Fitting an antibody to a charged patch of CutA

Charged and polar groups are comfortable in water, so a binder that covers them must offer something in return. This site on the periplasmic divalent cation tolerance protein CutA mixes such groups with prolines and aromatic rings, which asks an antibody Fv to match polar and greasy surfaces at once.

The target sequence is: MTSTAPIEGGVVVVYITTPRGKGKEIAQKLLEERLAACINITPVESGYWWQGKIENDQEDLLIVKTSMDKLPKLIEKVKEIHPYQVPEIVAVPVVACYAEYCRWVREETHQ

The starting Fv is: VH: QITLKESGPTLVKPTQTLTLTCTVSGFSLKDYLVHWIRQPPGKALEWLGVIYLLGLKYYNAAFMSRLTITKDNSKNQVVLTMNNMDPVDTATYYCARPDLRKMELAYWGQGTLVTVSS VL: DIQMTQSPSSLSASVGDRVTITCKASQDVYNLVAWYQQKPGKAPKLLIYDATKRHTGVPDRFSGSGYGTDFTFTISSLQPEDIATYFCQQEMSNYYTFGQGTKLEIK

Co-folded model of the target and the binder:
């Protein structure tokens, strides 16, 4: 039988984009408030519809690992500090996780 | 159309408190950040501060001890208050906002000249 | 705070000339630089965003380049209506800063 569950222990991955160079500051603030256990930051090239055309941009992608119950406060904090009026904040549930890693995520977000 | 308009006194005496109102139309203050900028006659633009959607504020360090920015979403108003005015504060004051997913100041008010003198 | 050092402070050129204005940031601002045009008695107008992109309605003769700390604004063929003061501005910081401005005049 599969060793995976549809939803793993209330852990989510949240994708947040910021202007290039601004990702570190936002990540630091989320970590300091225990709204995330771990945040990866990677530069990305973005393409999106803007005023009837496809625009390209350079951004930072934050890959946030946190507990499901922290998600409402995480979203509120990002809205509070994000330089865009409509920031990209997209959460996906973790369907399977190395047990020790996800336990660590839950522990660090509940200090 | 998108508009921002600064209003308030055009003459203020030294030590008095300046209150300027930025009245917006064509958009909601729930959706856009608003900045204040000033320009002394013949001099460079000076950024004063910004108010975010949920009320977070950033102020230029040179002014933060006497500067307050507030807003009332229902009245479409962003208010600049600056205490203890001095003749060096004589400037044209502007409010401005960016586009939806941008940080650049795409829309500006016409500005209002405030003179500080006895 | 991030300082934006703009040069030259003033510039006189003939119609048709190529005009170049530079701006240097005191630290890495990536591409987070805007350029504004301000005509006498008027509010600034956004010309260039993200260092290189023209704002809607801005003529093709205006362009920007640079990344990191060194930025250039160019008017490829100066027109009489381009008499203005030009400002660079960084938005990397939550505390915006403007360059000192470049006053452009026609000979």
């Amino acid at each position: 039988m599969t060793s995976t569950a549809p939803i793993e222990g209330g852990v989510v991955v949240v994708y947040i984009t910021t202007p290039r160079g601004k990702g570190k500051e936002i990540a630091q603030k989320l970590l300091e408030e225990r709204l995330a256990a771990c945040i990866n930051i990677t530069p990305v090239e973005s393409g999106y519809w803007w005023q009837g055309k496809i625009e390209n941009d350079q951004e930072d992608l934050l890959i946030v690992k946190t507990s499901m119950d922290k998600l409402p406060k995480l979203i509120e904090k990002v809205k509070e500090i994000h330089p865009y009026q409509v920031p990209e904040i997209v959460a996906v549930p973790v369907v399977a996780c190395y047990a020790e890693y996800c336990r660590w995520v839950r522990e660090e977000t509940h200090q | 159309q998108i508009t921002l308009k600064e209003s308030g006194p055009t003459l203020v005496k030294p030590t008095q408190t300046l209150t300027l109102t930025c009245t917006v139309s064509g958009f909601s203050l729930k959706d856009y950040l608003v900045h204040w900028i000033r320009q002394p006659p013949g001099k460079a633009l000076e950024w004063l501060g910004v108010i975010y959607l949920l009320g977070l504020k950033y102020y230029n360090a040179a002014f933060m001890s006497r500067l307050t920015i507030t807003k009332d979403n229902s009245k479409n108003q962003v208010v600049l208050t600056m205490n203890n005015m001095d003749p060096v504060d004589t400037a044209t004051y502007y409010c401005a906002r960016p586009d939806l997913r941008k940080m650049e100041l795409a829309y500006w008010g016409q500005g209002t000249l405030v003179t500080v003198s006895s | 705070d991030i300082q934006m050092t703009q040069s030259p402070s003033s510039l006189s050129a003939s119609v048709g000339d190529r005009v170049t204005i530079t701006c240097k940031a005191s630290q890495d601002v990536y591409n987070l630089v805007a350029w504004y045009q301000q005509k006498p008695g008027k509010a600034p107008k956004l010309l260039i965003y993200d260092a290189t992109k023209r704002h809607t309605g801005v003529p093709d003769r205006f362009s920007g380049s640079g990344y990191g700390t060194d930025f250039t604004f160019t008017i490829s063929s100066l027109q009489p209506e381009d008499i203005a003061t030009y400002f660079c501005q960084q938005e990397m910081s939550n505390y915006y800063t403007f360059g000192q401005g470049t006053k452009l005049e026609i000979k």

Residues are numbered sequentially along each chain. Antibody residues carry VH or VL, and unprefixed residues belong to CutA. Every structure and every effect on binding here is a computed prediction, not a measurement.

The first round makes VL L32I + VL S93G. The leucine grazes P19, R20 and K22, and the serine just reaches K22. Predicted binding is much weaker, and the variant cannot be placed reliably. Either the altered branching or the flexible glycine could disturb a loop.

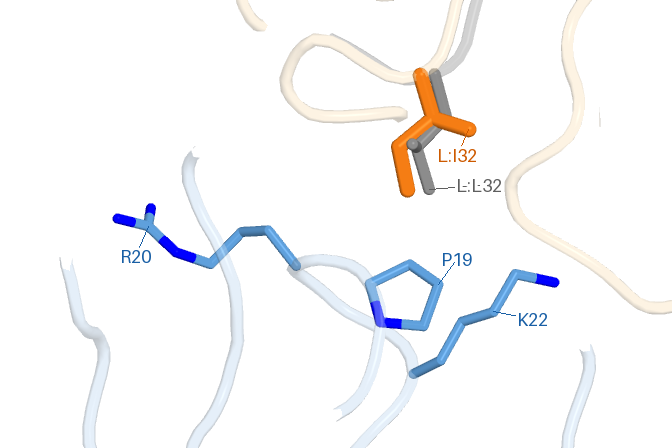
VL L32I near P19, R20 and K22, with the old side chain gray, the new one orange and target residues blue. Each close-up shows one of several predicted models, with close polar atoms joined by dashes; the text goes by what most predictions agree on, which may be fewer bonds.

VL M92V replaces a methionine that rests against G21 and hydrogen bonds to K22 through its backbone. This is expected to reduce affinity sharply. The new contacts are uncertain, but valine is shorter and branches close to the backbone, so it may spoil both interactions.

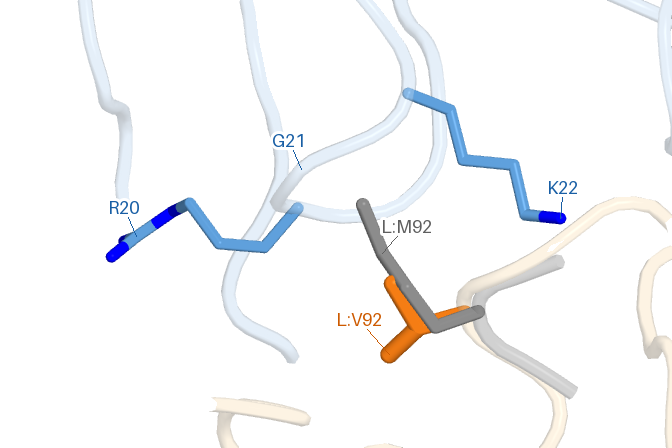
VL M92V beside R20, G21 and K22.

VL Y30G removes a ring that lies against R20 and G21. Predicted binding is weaker, with no dependable arrangement of the complex. Glycine has no side chain and probably leaves that surface uncovered.

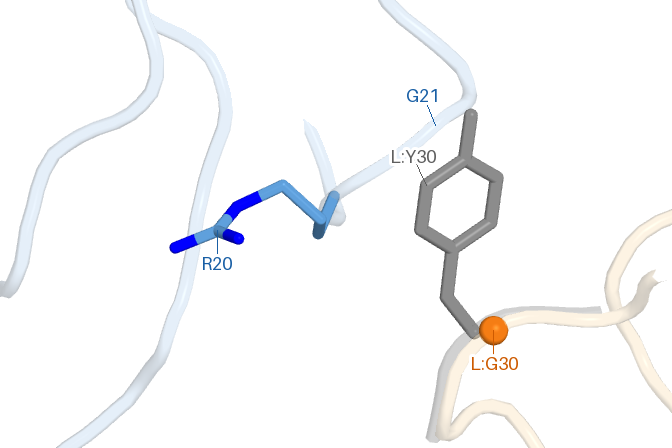
VL Y30G beside R20 and G21.

In the framework, VL Y49W changes a tyrosine that touches and hydrogen bonds to E55. Predicted binding hardly moves, and the tyrosine stays. Tryptophan keeps the touch but not the hydrogen bond. Salt bridges from VH K102 to E55 and VL K53 to D57 disappear, as does a close approach of like charges between VL D50 and E55, so losses and relief may cancel.

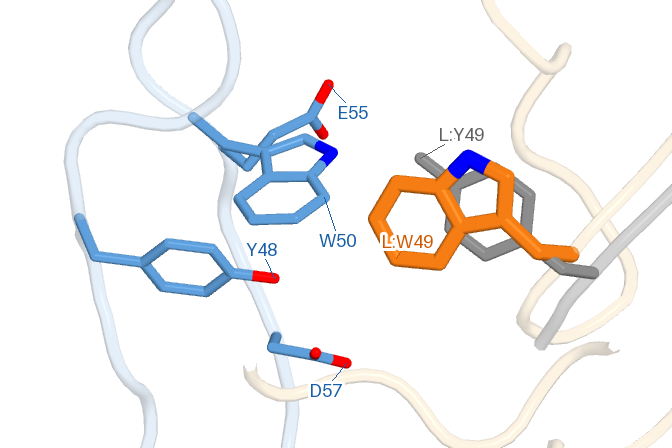
VL Y49W with Y48, W50, E55 and D57.

Next comes VH Y52N + VH D99F. The tyrosine covers I81, H82 and P83, while the aspartate leans on W50. The pair is expected to hurt badly and yields no trustworthy complex. Losing one ring or crowding in another could be responsible.

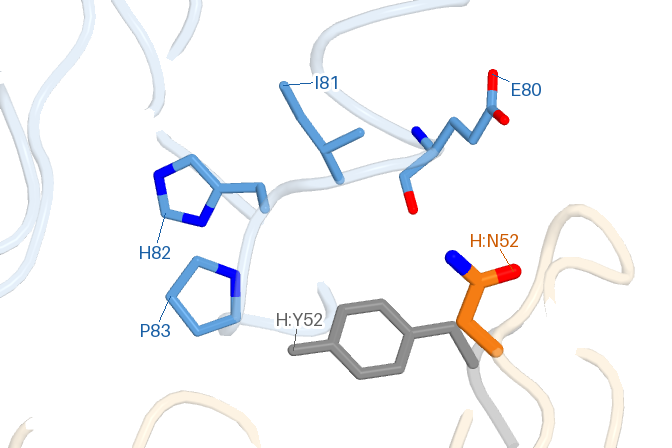
VH Y52N laid onto the earlier design's pose, near E80, I81, H82 and P83.

VH R101V swaps out an arginine that lies along Y84 and hydrogen bonds to the backbone of V86. Modelled affinity drops. The variant's placement is unclear, though valine plausibly lacks both the reach and the side-chain donors needed here.

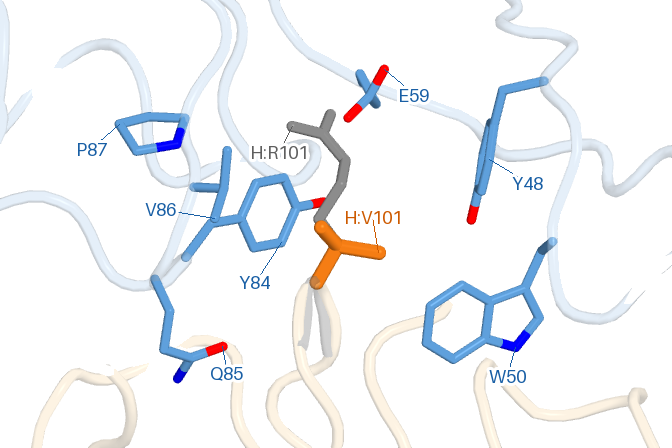
VH R101V with nearby residues including Y84, Q85 and V86.

VH L100T + VL K53N alters both chains. The leucine contacts W50 and V86, and the lysine forms salt bridges with E55 and D57 and a hydrogen bond to the N56 backbone. Predicted binding is far weaker, and the geometry is unresolved. Reduced hydrophobic contact, a missing positive charge or both may be the cause.

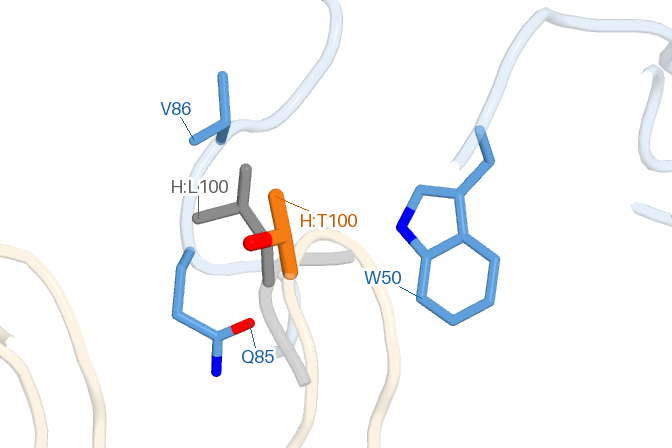
VH L100T among W50, Q85 and V86.

VH M103L exchanges a methionine nestled against P19, K22 and P83. Expected affinity is essentially unchanged, so the substitution is not kept. Leucine meets the same residues, suggesting that a similarly sized hydrophobic side chain can do the job.

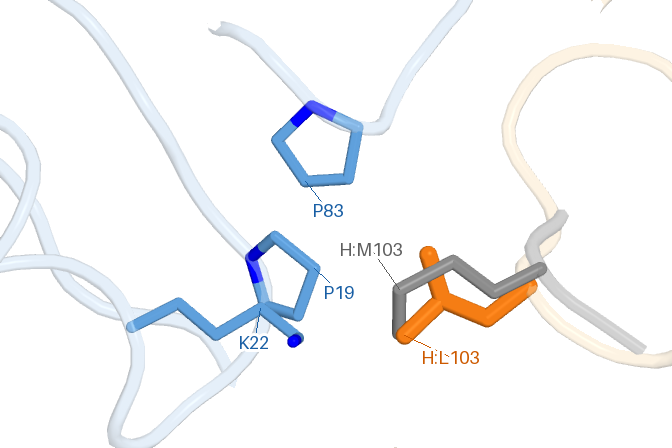
VH M103L among P19, K22 and P83.

VL Y30D returns to the tyrosine over R20 and G21. It is expected to reduce affinity greatly, and no reliable contacts emerge. An acid beside an arginine looks attractive, but this position may depend more on broad surface contact than on charge pairing.

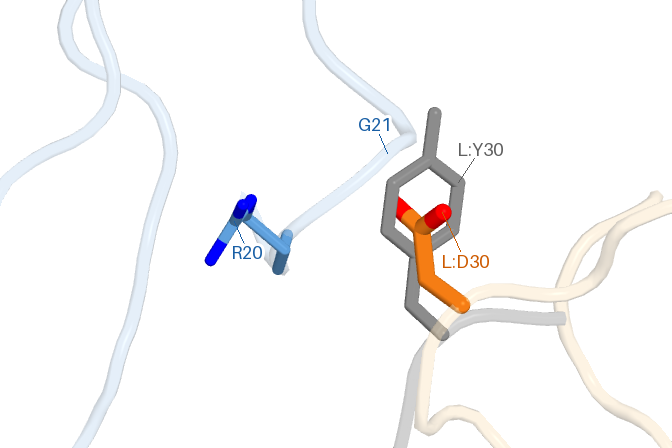
VL Y30D next to R20 and G21.

In VH L53W + VH K102R, the original leucine touches Q85. The lysine hydrogen bonds to Y48, rests on W50 and forms a salt bridge with E55. Predicted binding falls steeply, leaving no clear structure to inspect. Tryptophan may be too bulky, or arginine may fit poorly despite keeping the charge.

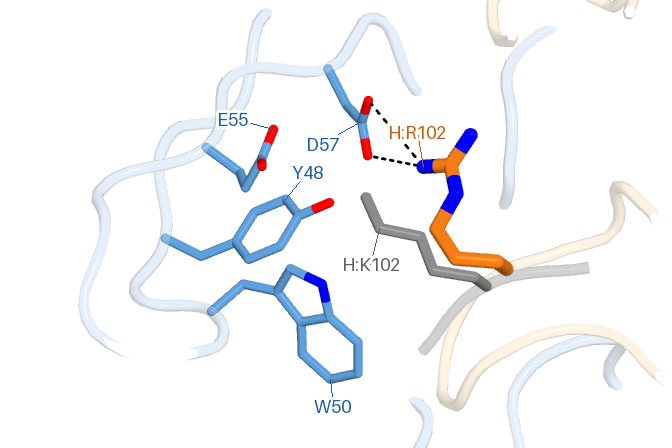
VH K102R with Y48, W50, E55 and D57.

VH L54N + VH D99S replaces a leucine against K79 and E80, along with the aspartate on W50. This combination is expected to hurt considerably. Without a credible placement the cause stays open, although asparagine may be a poor match for the carbon stretches of K79 and E80.

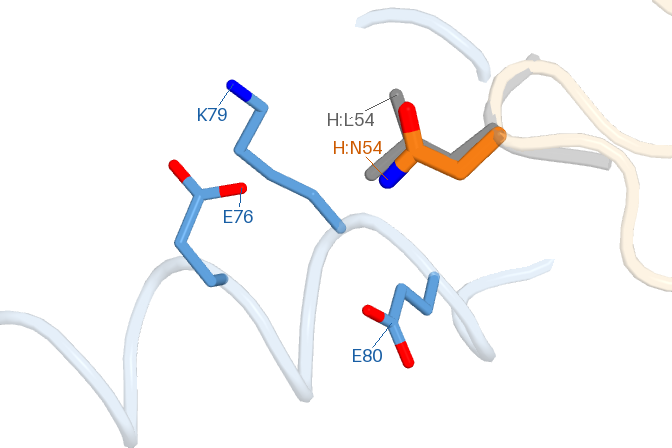
VH L54N near E76, K79 and E80.

VL Y30F removes only the hydroxyl from the ring on R20 and G21. Predicted binding holds steady, and the starting sequence remains the working design. Phenylalanine keeps both contacts. Set beside glycine and aspartate, it suggests that the ring matters and the hydroxyl is dispensable.

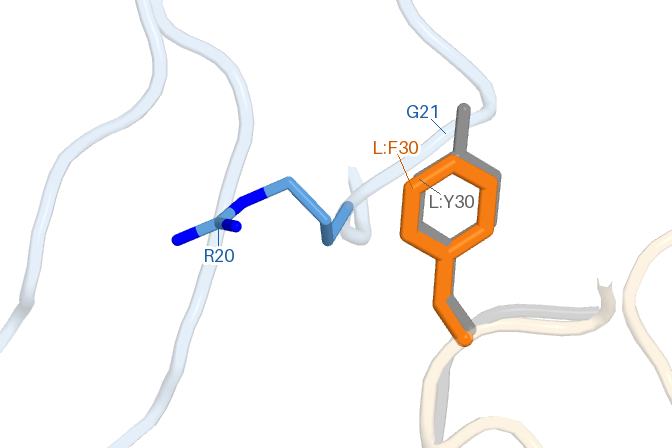
VL Y30F alongside R20 and G21.

VH Y32N changes a tyrosine that only brushes Q85. It is expected to enhance affinity, and it enters the working design. Asparagine sits against Q85 and hydrogen bonds to it. VH L33, VH P98 and VH D99 also gain backbone hydrogen bonds to Q85, while VH L100 loses contact with W50. The smaller residue may let the loops close around the glutamine, whose amide can both donate and accept hydrogen bonds.

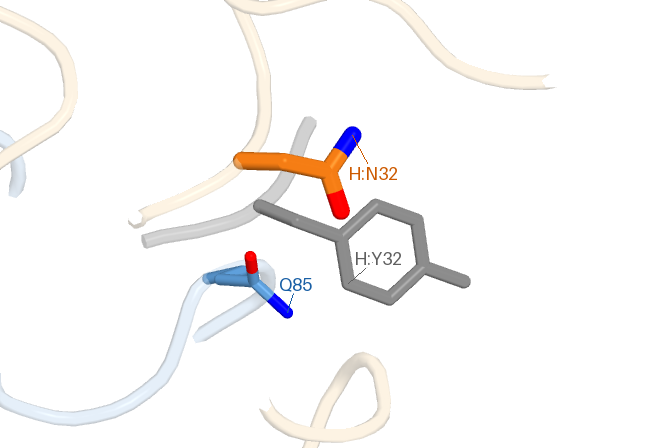
VH Y32N beside Q85.

On that background comes VH L33H + VL N31H. The leucine contacts Q85 and bonds to it through its backbone, and the asparagine hydrogen bonds to D57. Predicted binding is much stronger, so both substitutions are carried forward. Each histidine preserves the earlier interactions, with VH H33 also reaching P83 and VL H31 reaching Q58. Nearby, VH L53 picks up K79. Polar rings probably add contact surface while suiting their polar neighbours, but neither substitution can be credited alone.

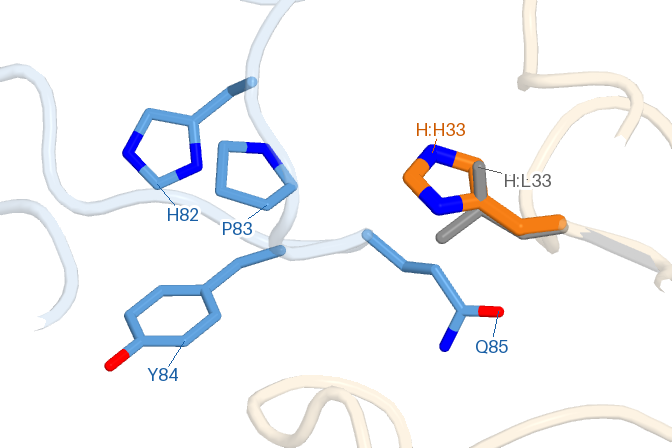
VH L33H with H82, P83, Y84 and Q85.

VH M103W + VL M92N replaces two methionines. The first now contacts P19, K22, P83 and Y84, and the second still meets G21 and bonds to K22 through its backbone. Expected affinity is far lower than for the working design. The tryptophan finds no lasting contact and the asparagine only skims K22. VL E91 gains a salt bridge to K22, but VH L100 no longer rests on Q85. The lost packing likely outweighs the new charge pair.

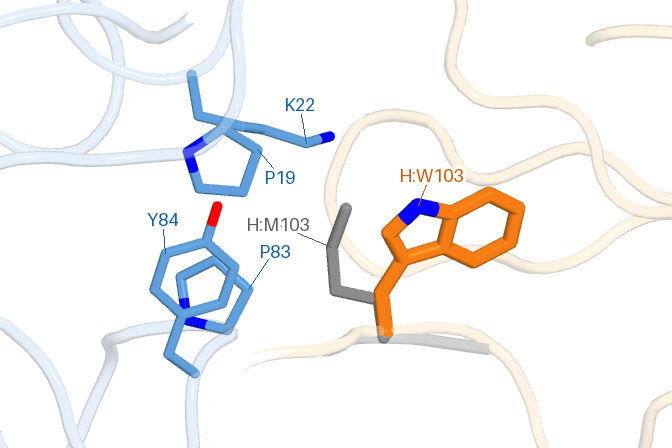
VH M103W with P19, K22, P83 and Y84.

VH D99E lengthens the aspartate that leans on W50 and bonds to Q85 through its backbone. The predicted effect is neutral, and aspartate is retained. Glutamate keeps those interactions and adds a hydrogen bond to Q51, perhaps offset by VH L53 losing contact with K79.

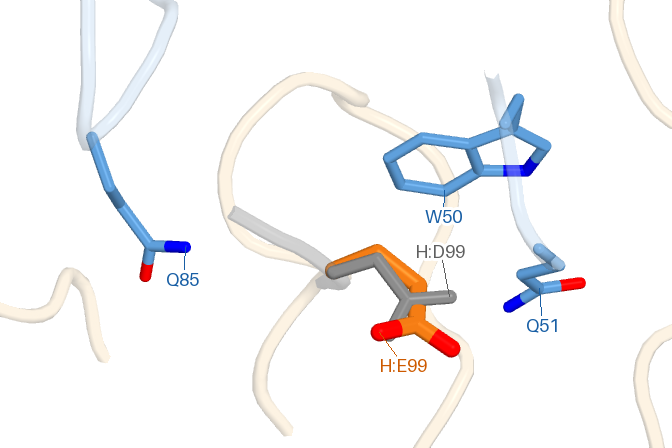
VH D99E near W50, Q51 and Q85.

The best design overall is VH Y32N + VH L33H + VL N31H. Its predicted binding is much stronger than that of the start, although the modelled interface carries only moderate confidence.

Its sequence is: VH: QITLKESGPTLVKPTQTLTLTCTVSGFSLKDNHVHWIRQPPGKALEWLGVIYLLGLKYYNAAFMSRLTITKDNSKNQVVLTMNNMDPVDTATYYCARPDLRKMELAYWGQGTLVTVSS VL: DIQMTQSPSSLSASVGDRVTITCKASQDVYHLVAWYQQKPGKAPKLLIYDATKRHTGVPDRFSGSGYGTDFTFTISSLQPEDIATYFCQQEMSNYYTFGQGTKLEIK

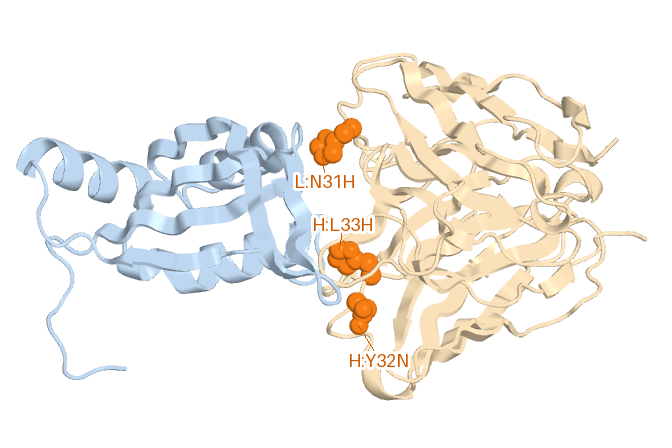
The whole final complex, with CutA pale blue, the Fv pale orange and side chains that differ from the start as orange spheres.

For this target, the predictions favor a binder that surrounds Q85 and its loop. That means a compact polar residue at VH 32, backbone hydrogen bonds from VH 33, VH 99 and VH 100, and an arginine at VH 101 to reach the V86 backbone. Histidines at VH 33 and VL 31 are favored as a pair.

Across P19 to K22, they favor an aromatic ring at VL 30, methionine at VL 92 and a medium hydrophobic side chain at VH 103. The best design also keeps the lysines VH K102 and VL K53 at the acidic patch of E55 and D57, and VH Y52 and VH L54 against the stretch from K79 to P83, though these positions change only in paired substitutions.

The main thing to avoid is trading a well-seated side chain for a much shorter one. An added hydrogen bond or salt bridge does not by itself promise stronger predicted binding, and the gains here come where polar contacts and close packing occur together.